# Mutating a nanobody against a nuclear transport factor 2 family protein

Target, a nuclear transport factor 2 family protein from Streptosporangiales (possibly one domain): MGVEQGTPEAVFHELMDLLWRGDTAGWAGLVAEDAVMEFPFAPPGAVRRLDGREAVLAYMAGVPELFEFGAKPETVVHQTTDPGRAVIEMGLSARVRATGAPYEQRYVVVLEVAQGRVTSYRDYWDPLVAQAAGVGA

Starting nanobody: QVQLQESGGGLVQAGGSLRLSCAASGSTDSINTMGWYRQAPGKLRELVAAILRSGKTIYADSVKGRFTISRDNAKNTVYLQMNSLKAEDTAVYYCNAIAFGAPFLGDYWGQGTQVTVSS

Predicted structure:
């Protein structure tokens, strides 16, 4: 509410609302059929790239099953001169469901949107924080 | 540290059935999603089906209604029942497991098993 529809900021806020509700099918529905999601800082052996909406859904459907989310974070949106591209900063407070371990992570997302749908989502996060949380052990 | 072992591929006539199996070993408690991808010559690897720890399933549109993914938790094994096979289903099928170190996923793949559908 209060942002223009179809902009990177509006799309990102809707993505966060959907994820916090556990609606990962809805989340993937905002992703273009041929979109690319990337994790440039993912360590060796981790997923670094997802091609297409169905691969994105397979990935995102598991996220609420892994984490119990804390409060929805505040975001800082940096709109670029390209109206379809923004850089978003946000933090996450969560707990790993399997172990109860806390997970405190910060993200930078380079987001590209066309016609109200995500075409590119580059998700930068700190792999040392993920490793320290013991996720995947 | 997840290892995946596939079995069940082969040659089958169009309209026939085949059942793929994939057994997971190692740090299996960290696995949330298991599934199957396929790659035909000259094409990108594509999702066929996935099953989450909760039992929720995801299917590619091209296989919906013909393929069924299931999971045996006691054996850490997923199965892909493939019915009404078509020539277009010919591909190498890869088992995949996603173990969460969120937001990154630990990404594990089997060796692949060939499925060939003859007309």
């Amino acid at each position: 509410m209060g942002v223009e529809q179809g902009t990177p900021e509006a799309v990102f806020h809707e993505l966060m609302d959907l994820l916090w509700r556990g609606d990962t099918a809805g989340w993937a529905g905002l992703v273009a059929e041929d979109a690319v999601m990337e994790f440039p800082f993912a360590p060796p052996g981790a997923v670094r790239r997802l091609d297409g909406r169905e691969a994105v859904l397979a990935y995102m459907a598991g996220v609420p099953e892994l984490f119990e989310f804390g409060a929805k974070p505040e975001t800082v949106v940096h709109q670029t001169t390209d109206p379809g591209r923004a850089v978003i900063e946000m933090g996450l407070s969560a707990r790993v469901r399997a172990t109860g371990a806390p997970y405190e992570q910060r993200y930078v997302v380079v987001l590209e949107v066309a016609q109200g749908r995500v075409t590119s989502y580059r998700d930068y996060w700190d792999p040392l924080v993920a490793q320290a949380a013991g996720v995947g052990a | 540290q997840v290892q995946l072992q596939e079995s069940g591929g082969g040659l089958v006539q169009a309209g026939g059935s085949l059942r793929l199996s994939c057994a997971a070993s190692g740090s299996t408690d960290s696995i949330n999603t298991m599934g199957w991808y396929r790659q035909a010559p000259g094409k990108l690897r594509e999702l066929v089906a996935a099953i989450l720890r909760s039992g929720k399933t995801i299917y590619a549109d091209s296989v919906k209604g013909r393929f069924t993914i299931s999971r045996d938790n006691a054996k850490n094994t997923v199965y892909l029942q493939m019915n009404s096979l078509k020539a277009e289903d010919t591909a190498v099928y890869y088992c995949n497991a996603i173990a969460f170190g969120a937001p990154f996923l630990g990404d594990y793949w089997g060796q692949g098993t060939q499925v060939t559908v003859s007309s």

The target site combines a helical stretch from Arg53 to Leu66, a loop from Pro43 to Val47, strand residues including Phe67 and Tyr103, and the region around Ala130. Numbering is sequential along each chain and follows no antibody scheme. All complexes here are models, and all binding outcomes are predictions drawn from them, not measurements.

## L52I

The starting nanobody is the first working design. It has no reliable pose, so its CDR2 residue Leu52 has no assignable contacts. Under L52I, predicted binding is worse. The variant also lacks a dependable pose, leaving the loss unexplained. Leu52 stays.

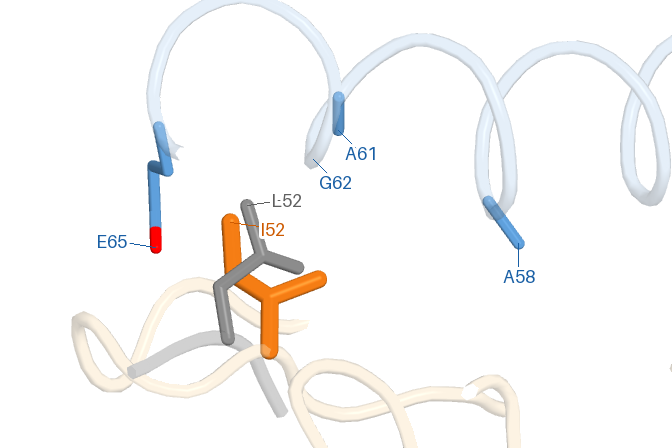
L52I near target Ala58, Ala61, Gly62 and Glu65, with the old side chain gray, the new one orange and target residues blue. Dashes in these pictures mark polar contacts in a single prediction; the discussion ignores those that don't recur across predictions.

## P103A and L105F

Binder Pro103 and Leu105 sit in CDR3, with no established contacts. Predicted verdict on the pair: a large gain, and a new working design.

A credible pose appears. Binder Ala103 rests on target Phe67, Tyr103 and Ala130. Binder Phe105 lies against target Tyr59, Gly62, Val63 and Leu66, and forms a backbone hydrogen bond with target Val47. The ring may fill a hydrophobic patch while losing proline frees the loop, but their contributions cannot be separated.

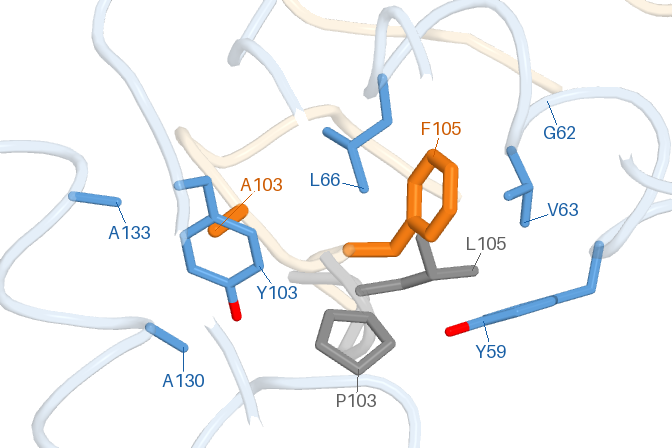
P103A and L105F with target Tyr59, Val63, Leu66, Tyr103 and Ala130.

## N32R and F105T

Binder Asn32, in CDR1, grazes target Gly62 and Glu65, while Phe105 covers the patch around target Tyr59. The binder with N32R and F105T is predicted to underperform the working design by far. No convincing pose remains. Threonine plausibly covers too little of the patch, though arginine may also interfere. Both are dropped.

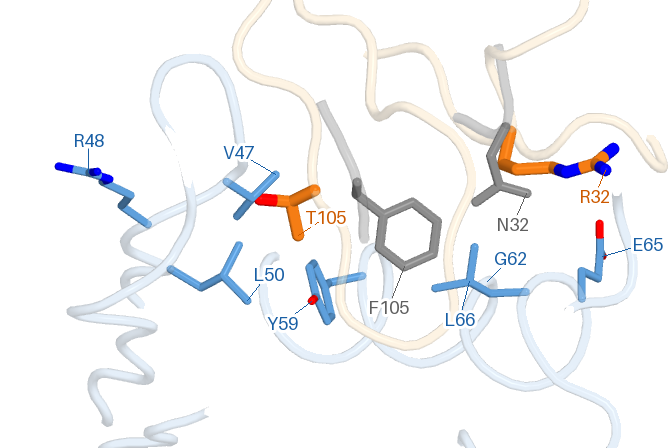
N32R and F105T laid onto the earlier pose, with target Val47, Tyr59, Glu65 and Leu66.

## A103K

Binder Ala103 contacts target Phe67, Tyr103 and Ala130. Built from the working design, the A103K variant is the weaker predicted binder. The pose shifts, and lysine only brushes target Gln131 and Val135. Binder Ile58 and Ile98 lose packing, although Ser54 gains a hydrogen bond to target Glu65. A long, charged side chain probably fits poorly in alanine's largely nonpolar spot, so Ala103 stays.

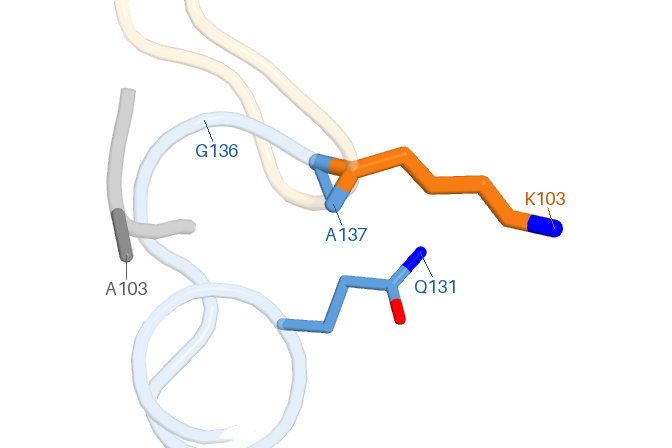
A103K with target Gln131, Gly136 and Ala137, the old binder laid onto the new pose.

## F100Y

Binder Phe100, in CDR3, lies against target Glu65 and Leu66. Under F100Y, modeled binding is worse, and the mutation is set aside. Tyrosine touches the same two residues, so the contacts do not explain the loss.

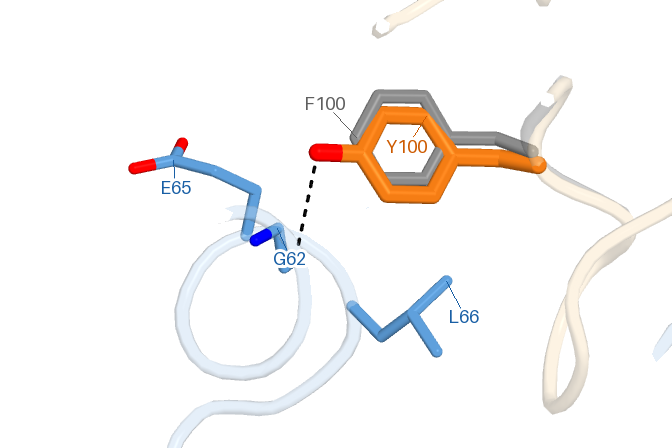
F100Y with target Gly62, Glu65 and Leu66.

## R53K and I58T

In CDR2, binder Arg53 skims target Glu65, and binder Ile58 packs against target Glu54, Leu57 and Ala58. Predicted verdict on R53K with I58T: a large loss. The complex has no trustworthy pose. Lysine keeps the charge, so threonine's reduced nonpolar surface is the likelier cause, though untested alone. Neither is kept.

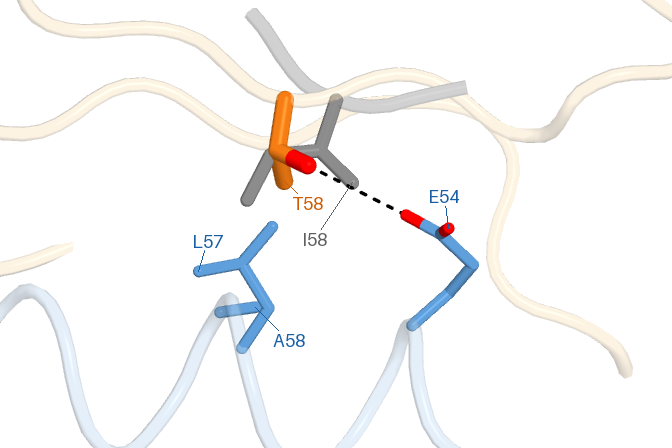
I58T with target Glu54, Leu57 and Ala58.

## L52R

In the working design, binder Leu52 rests on target Ala61. The binder with L52R is expected to fall far short of that design. It has no reliable pose, perhaps because a long, charged side chain cannot reproduce leucine's fit against a small methyl group. Leu52 stays.

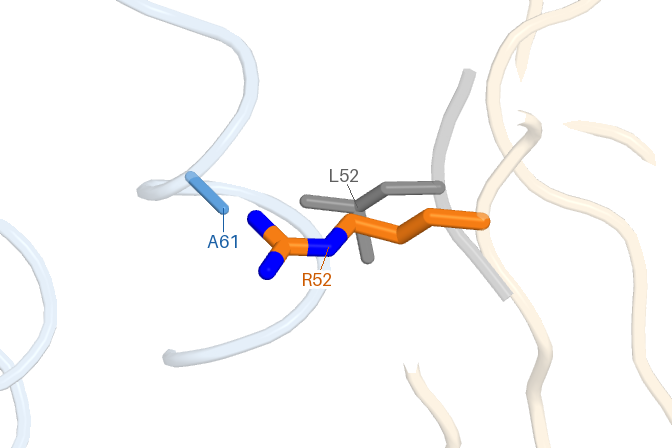
L52R beside target Ala61.

## F100K

Binder Phe100 contacts target Glu65 and Leu66. The F100K variant is predicted to be neither stronger nor weaker than the working design. Lysine forms a salt bridge with Glu65 and still packs against Leu66, and binder Asp61 no longer sits near the like-charged target Glu54. Better electrostatics may offset the lost ring. Phe100 is retained.

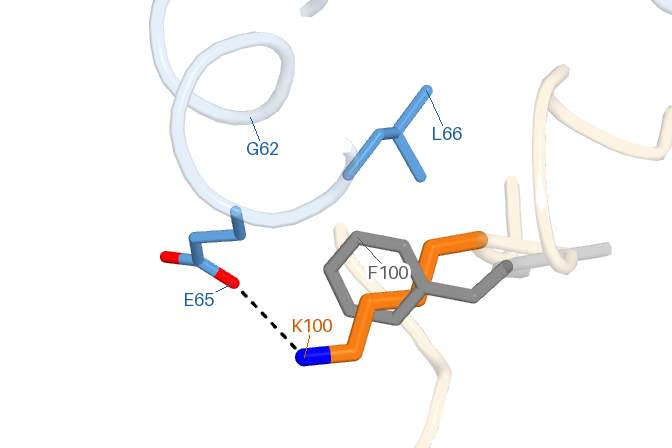
F100K with target Gly62, Glu65 and Leu66.

## L52F

This mutation puts an aromatic ring where binder Leu52 meets target Ala61. Under L52F, predicted binding is far worse, with no credible pose, and leucine stays. Since isoleucine and arginine also lose, the position seems to depend on leucine's particular size and shape.

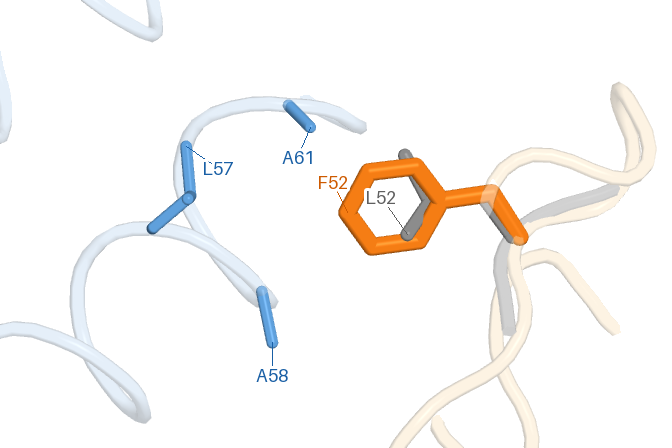
L52F with target Leu57, Ala58 and Ala61.

## F104L and F105Y

Binder Phe104 touches target Pro43, Ala46, Trp125, Ala130 and Gln131, and its neighbor Phe105 sits against target Tyr59, Gly62, Val63 and Leu66. Computed verdict on F104L with F105Y: a large loss. No dependable pose emerges. Leucine may underfill one site, or tyrosine may bury an unpaired hydroxyl in the other. Both phenylalanines stay.

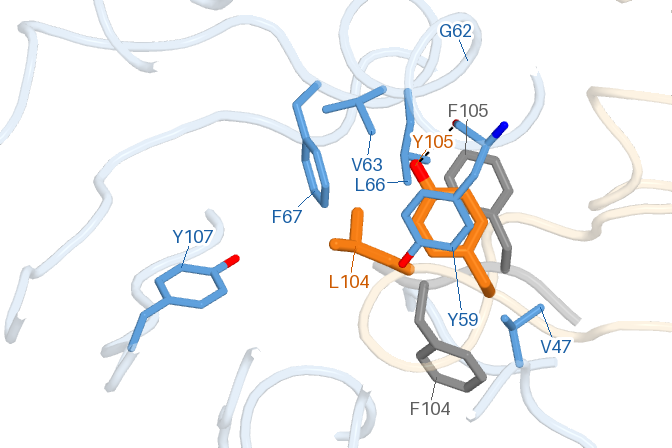
F104L and F105Y with target Val47, Tyr59, Val63, Leu66 and Phe67.

## F100L and F105W

Binder Phe100 and Phe105 both touch target Leu66, and Phe105 also hydrogen-bonds to the target Val47 backbone. The binder with F100L and F105W is predicted to trail the working design by a wide margin. Its pose is unreliable, and both mutations are dropped. Position 100 tolerates lysine, which points toward tryptophan's bulk as the problem, although leucine is not cleared.

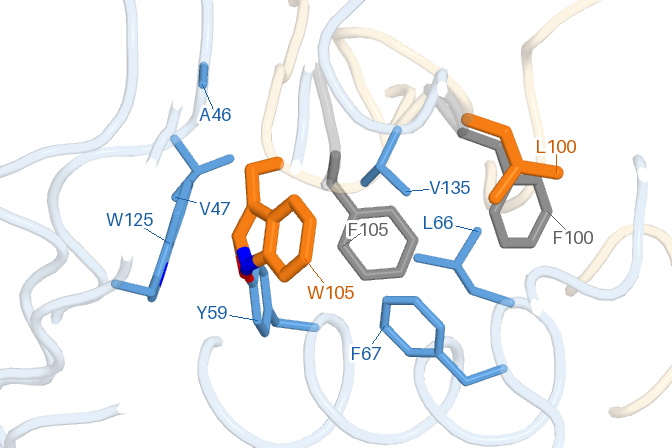
F100L and F105W with target Val47, Tyr59, Leu66, Phe67 and Trp125.

## A102V and A103M

In CDR3, binder Ala102 contacts target Ala133 and Gly134, and Ala103 contacts target Phe67, Tyr103 and Ala130. The variant carrying A102V and A103M is by far the weaker predicted binder. Of those partners, valine keeps only Ala133 and methionine only Tyr103. Binder Ile58 and Ile98 also lose packing, as with A103K. Extra bulk may stop the loop from seating closely, so both alanines stay.

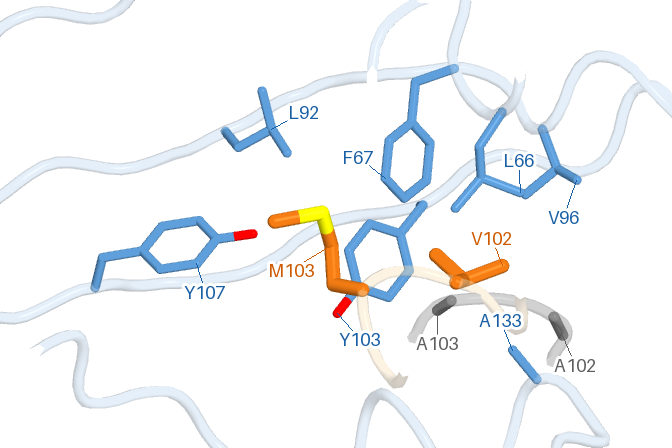
A102V and A103M with target Leu66, Phe67, Tyr103 and Ala133.

## G106A

Binder Gly106, in CDR3, lightly touches target Gly45, Ala46 and Val47. Under G106A, predicted binding is better, and the mutation joins the working design. Alanine makes the same light contacts, while binder Ala102 loses its packing against target Ala133. The contacts do not account for the gain; alanine may stiffen the loop in a useful shape.

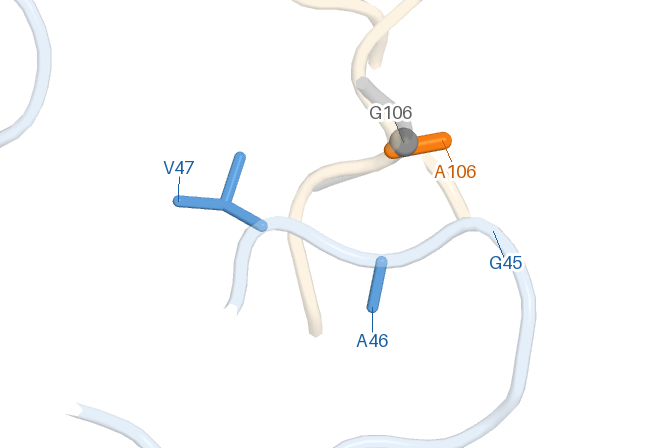
G106A with target Gly45, Ala46 and Val47.

## N32L

Binder Asn32 now only grazes target Gly62. Predicted verdict on N32L: a gain, carried into the working design.

Leucine packs against target Leu66, and the pose shifts. Binder Phe100 trades target Glu65 for Phe67 and Val96, binder Ser54 hydrogen-bonds to Glu65, and binder Ala103 leaves target Phe67 and Tyr103. The gain probably reflects better matching, with nonpolar side chains on the hydrophobic patch and a hydroxyl at the glutamate.

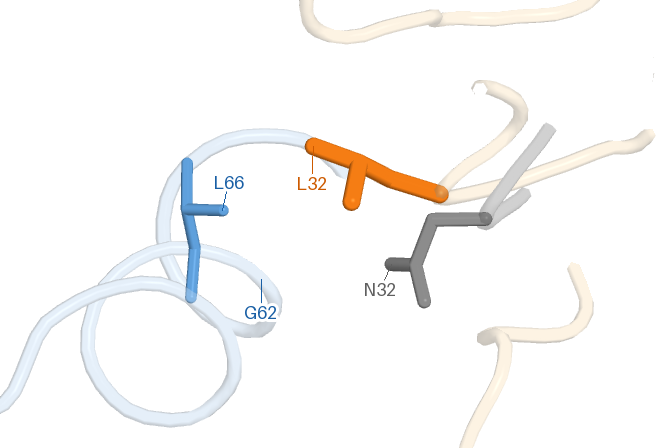
N32L with target Gly62 and Leu66.

## D107E

Binder Asp107, in CDR3, forms a backbone hydrogen bond with target Gly45 and leans on target Val47. The binder with D107E is predicted to roughly match the working design. Glutamate keeps both contacts, probably because a main-chain bond depends little on side-chain length. Asp107 stays.

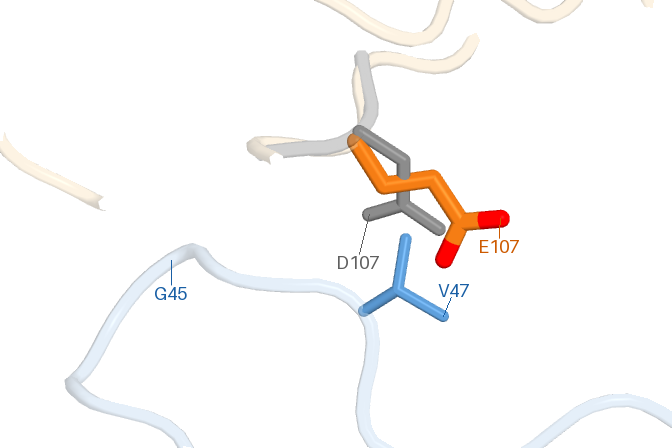
D107E with target Gly45 and Val47.

## A102Y

Binder Ala102 now only brushes target Gln131, Gly134 and Val135. Built from the working design, the A102Y variant is much the weaker predicted binder. Tyrosine packs against target Thr99 and Gly134, and the pose shifts. Binder Ala103 and Phe104 gain contacts, but Leu32 loses target Leu66, Ser54 loses Glu65, and Phe100 loses Phe67. Accommodating the ring seems to undo much of the arrangement gained with N32L. Ala102 stays.

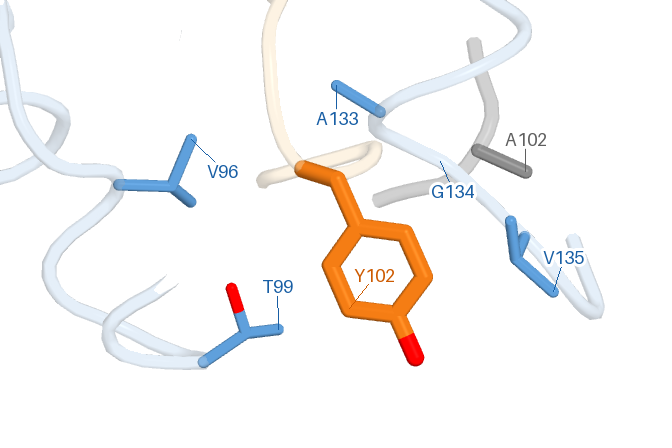
A102Y with target Val96, Thr99, Gly134 and Val135, the old binder laid onto the new pose.

## The overall best design

The best design carries N32L, P103A, L105F and G106A. It is predicted to bind far better than the starting nanobody, with a confidently modeled interface.

Final sequence: QVQLQESGGGLVQAGGSLRLSCAASGSTDSILTMGWYRQAPGKLRELVAAILRSGKTIYADSVKGRFTISRDNAKNTVYLQMNSLKAEDTAVYYCNAIAFGAAFFADYWGQGTQVTVSS

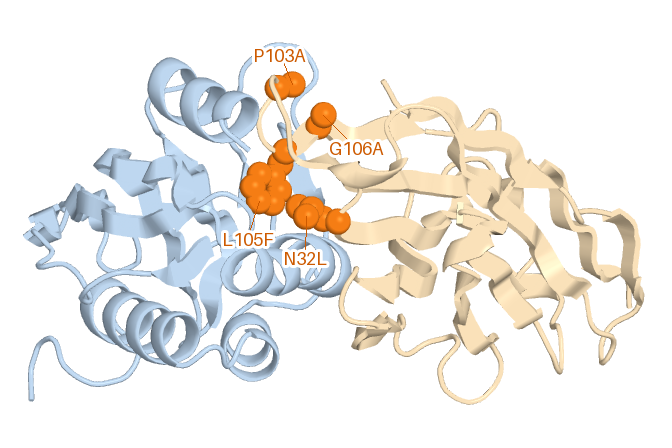
The final complex, with the target pale blue, the binder pale orange and side chains that differ from the start as orange spheres.

## What this target wants

The predictions favor hydrophobic cover around target Tyr59, Val63, Leu66 and Phe67. In the final model, binder Phe105 meets all four, Phe104 reaches target Phe67, Tyr103, Trp125 and Ala130, and Phe100 and Leu32 share Leu66. Every design replacing Phe104 or Phe105 loses heavily, though each carries a second mutation. At binder position 100, lysine is neutral and tyrosine unfavorable, both tested before N32L shifts the pose.

Along the target helix, the models favor binder Leu52 against Ala61 and probably Ile58 against Leu57 and Ala58, with framework Tyr37 and Leu47 on Ala55. Hydrogen bonds join binder Ser54 to target Glu65, and the backbones of binder Phe105 and Asp107 to target Val47 and Gly45. Either acidic residue serves at 107.

The predictions also favor alanine at binder positions 102, 103 and 106. They argue against enlarging 102 or 103, replacing Leu52, or trading the central phenylalanines for smaller, bulkier or more polar side chains.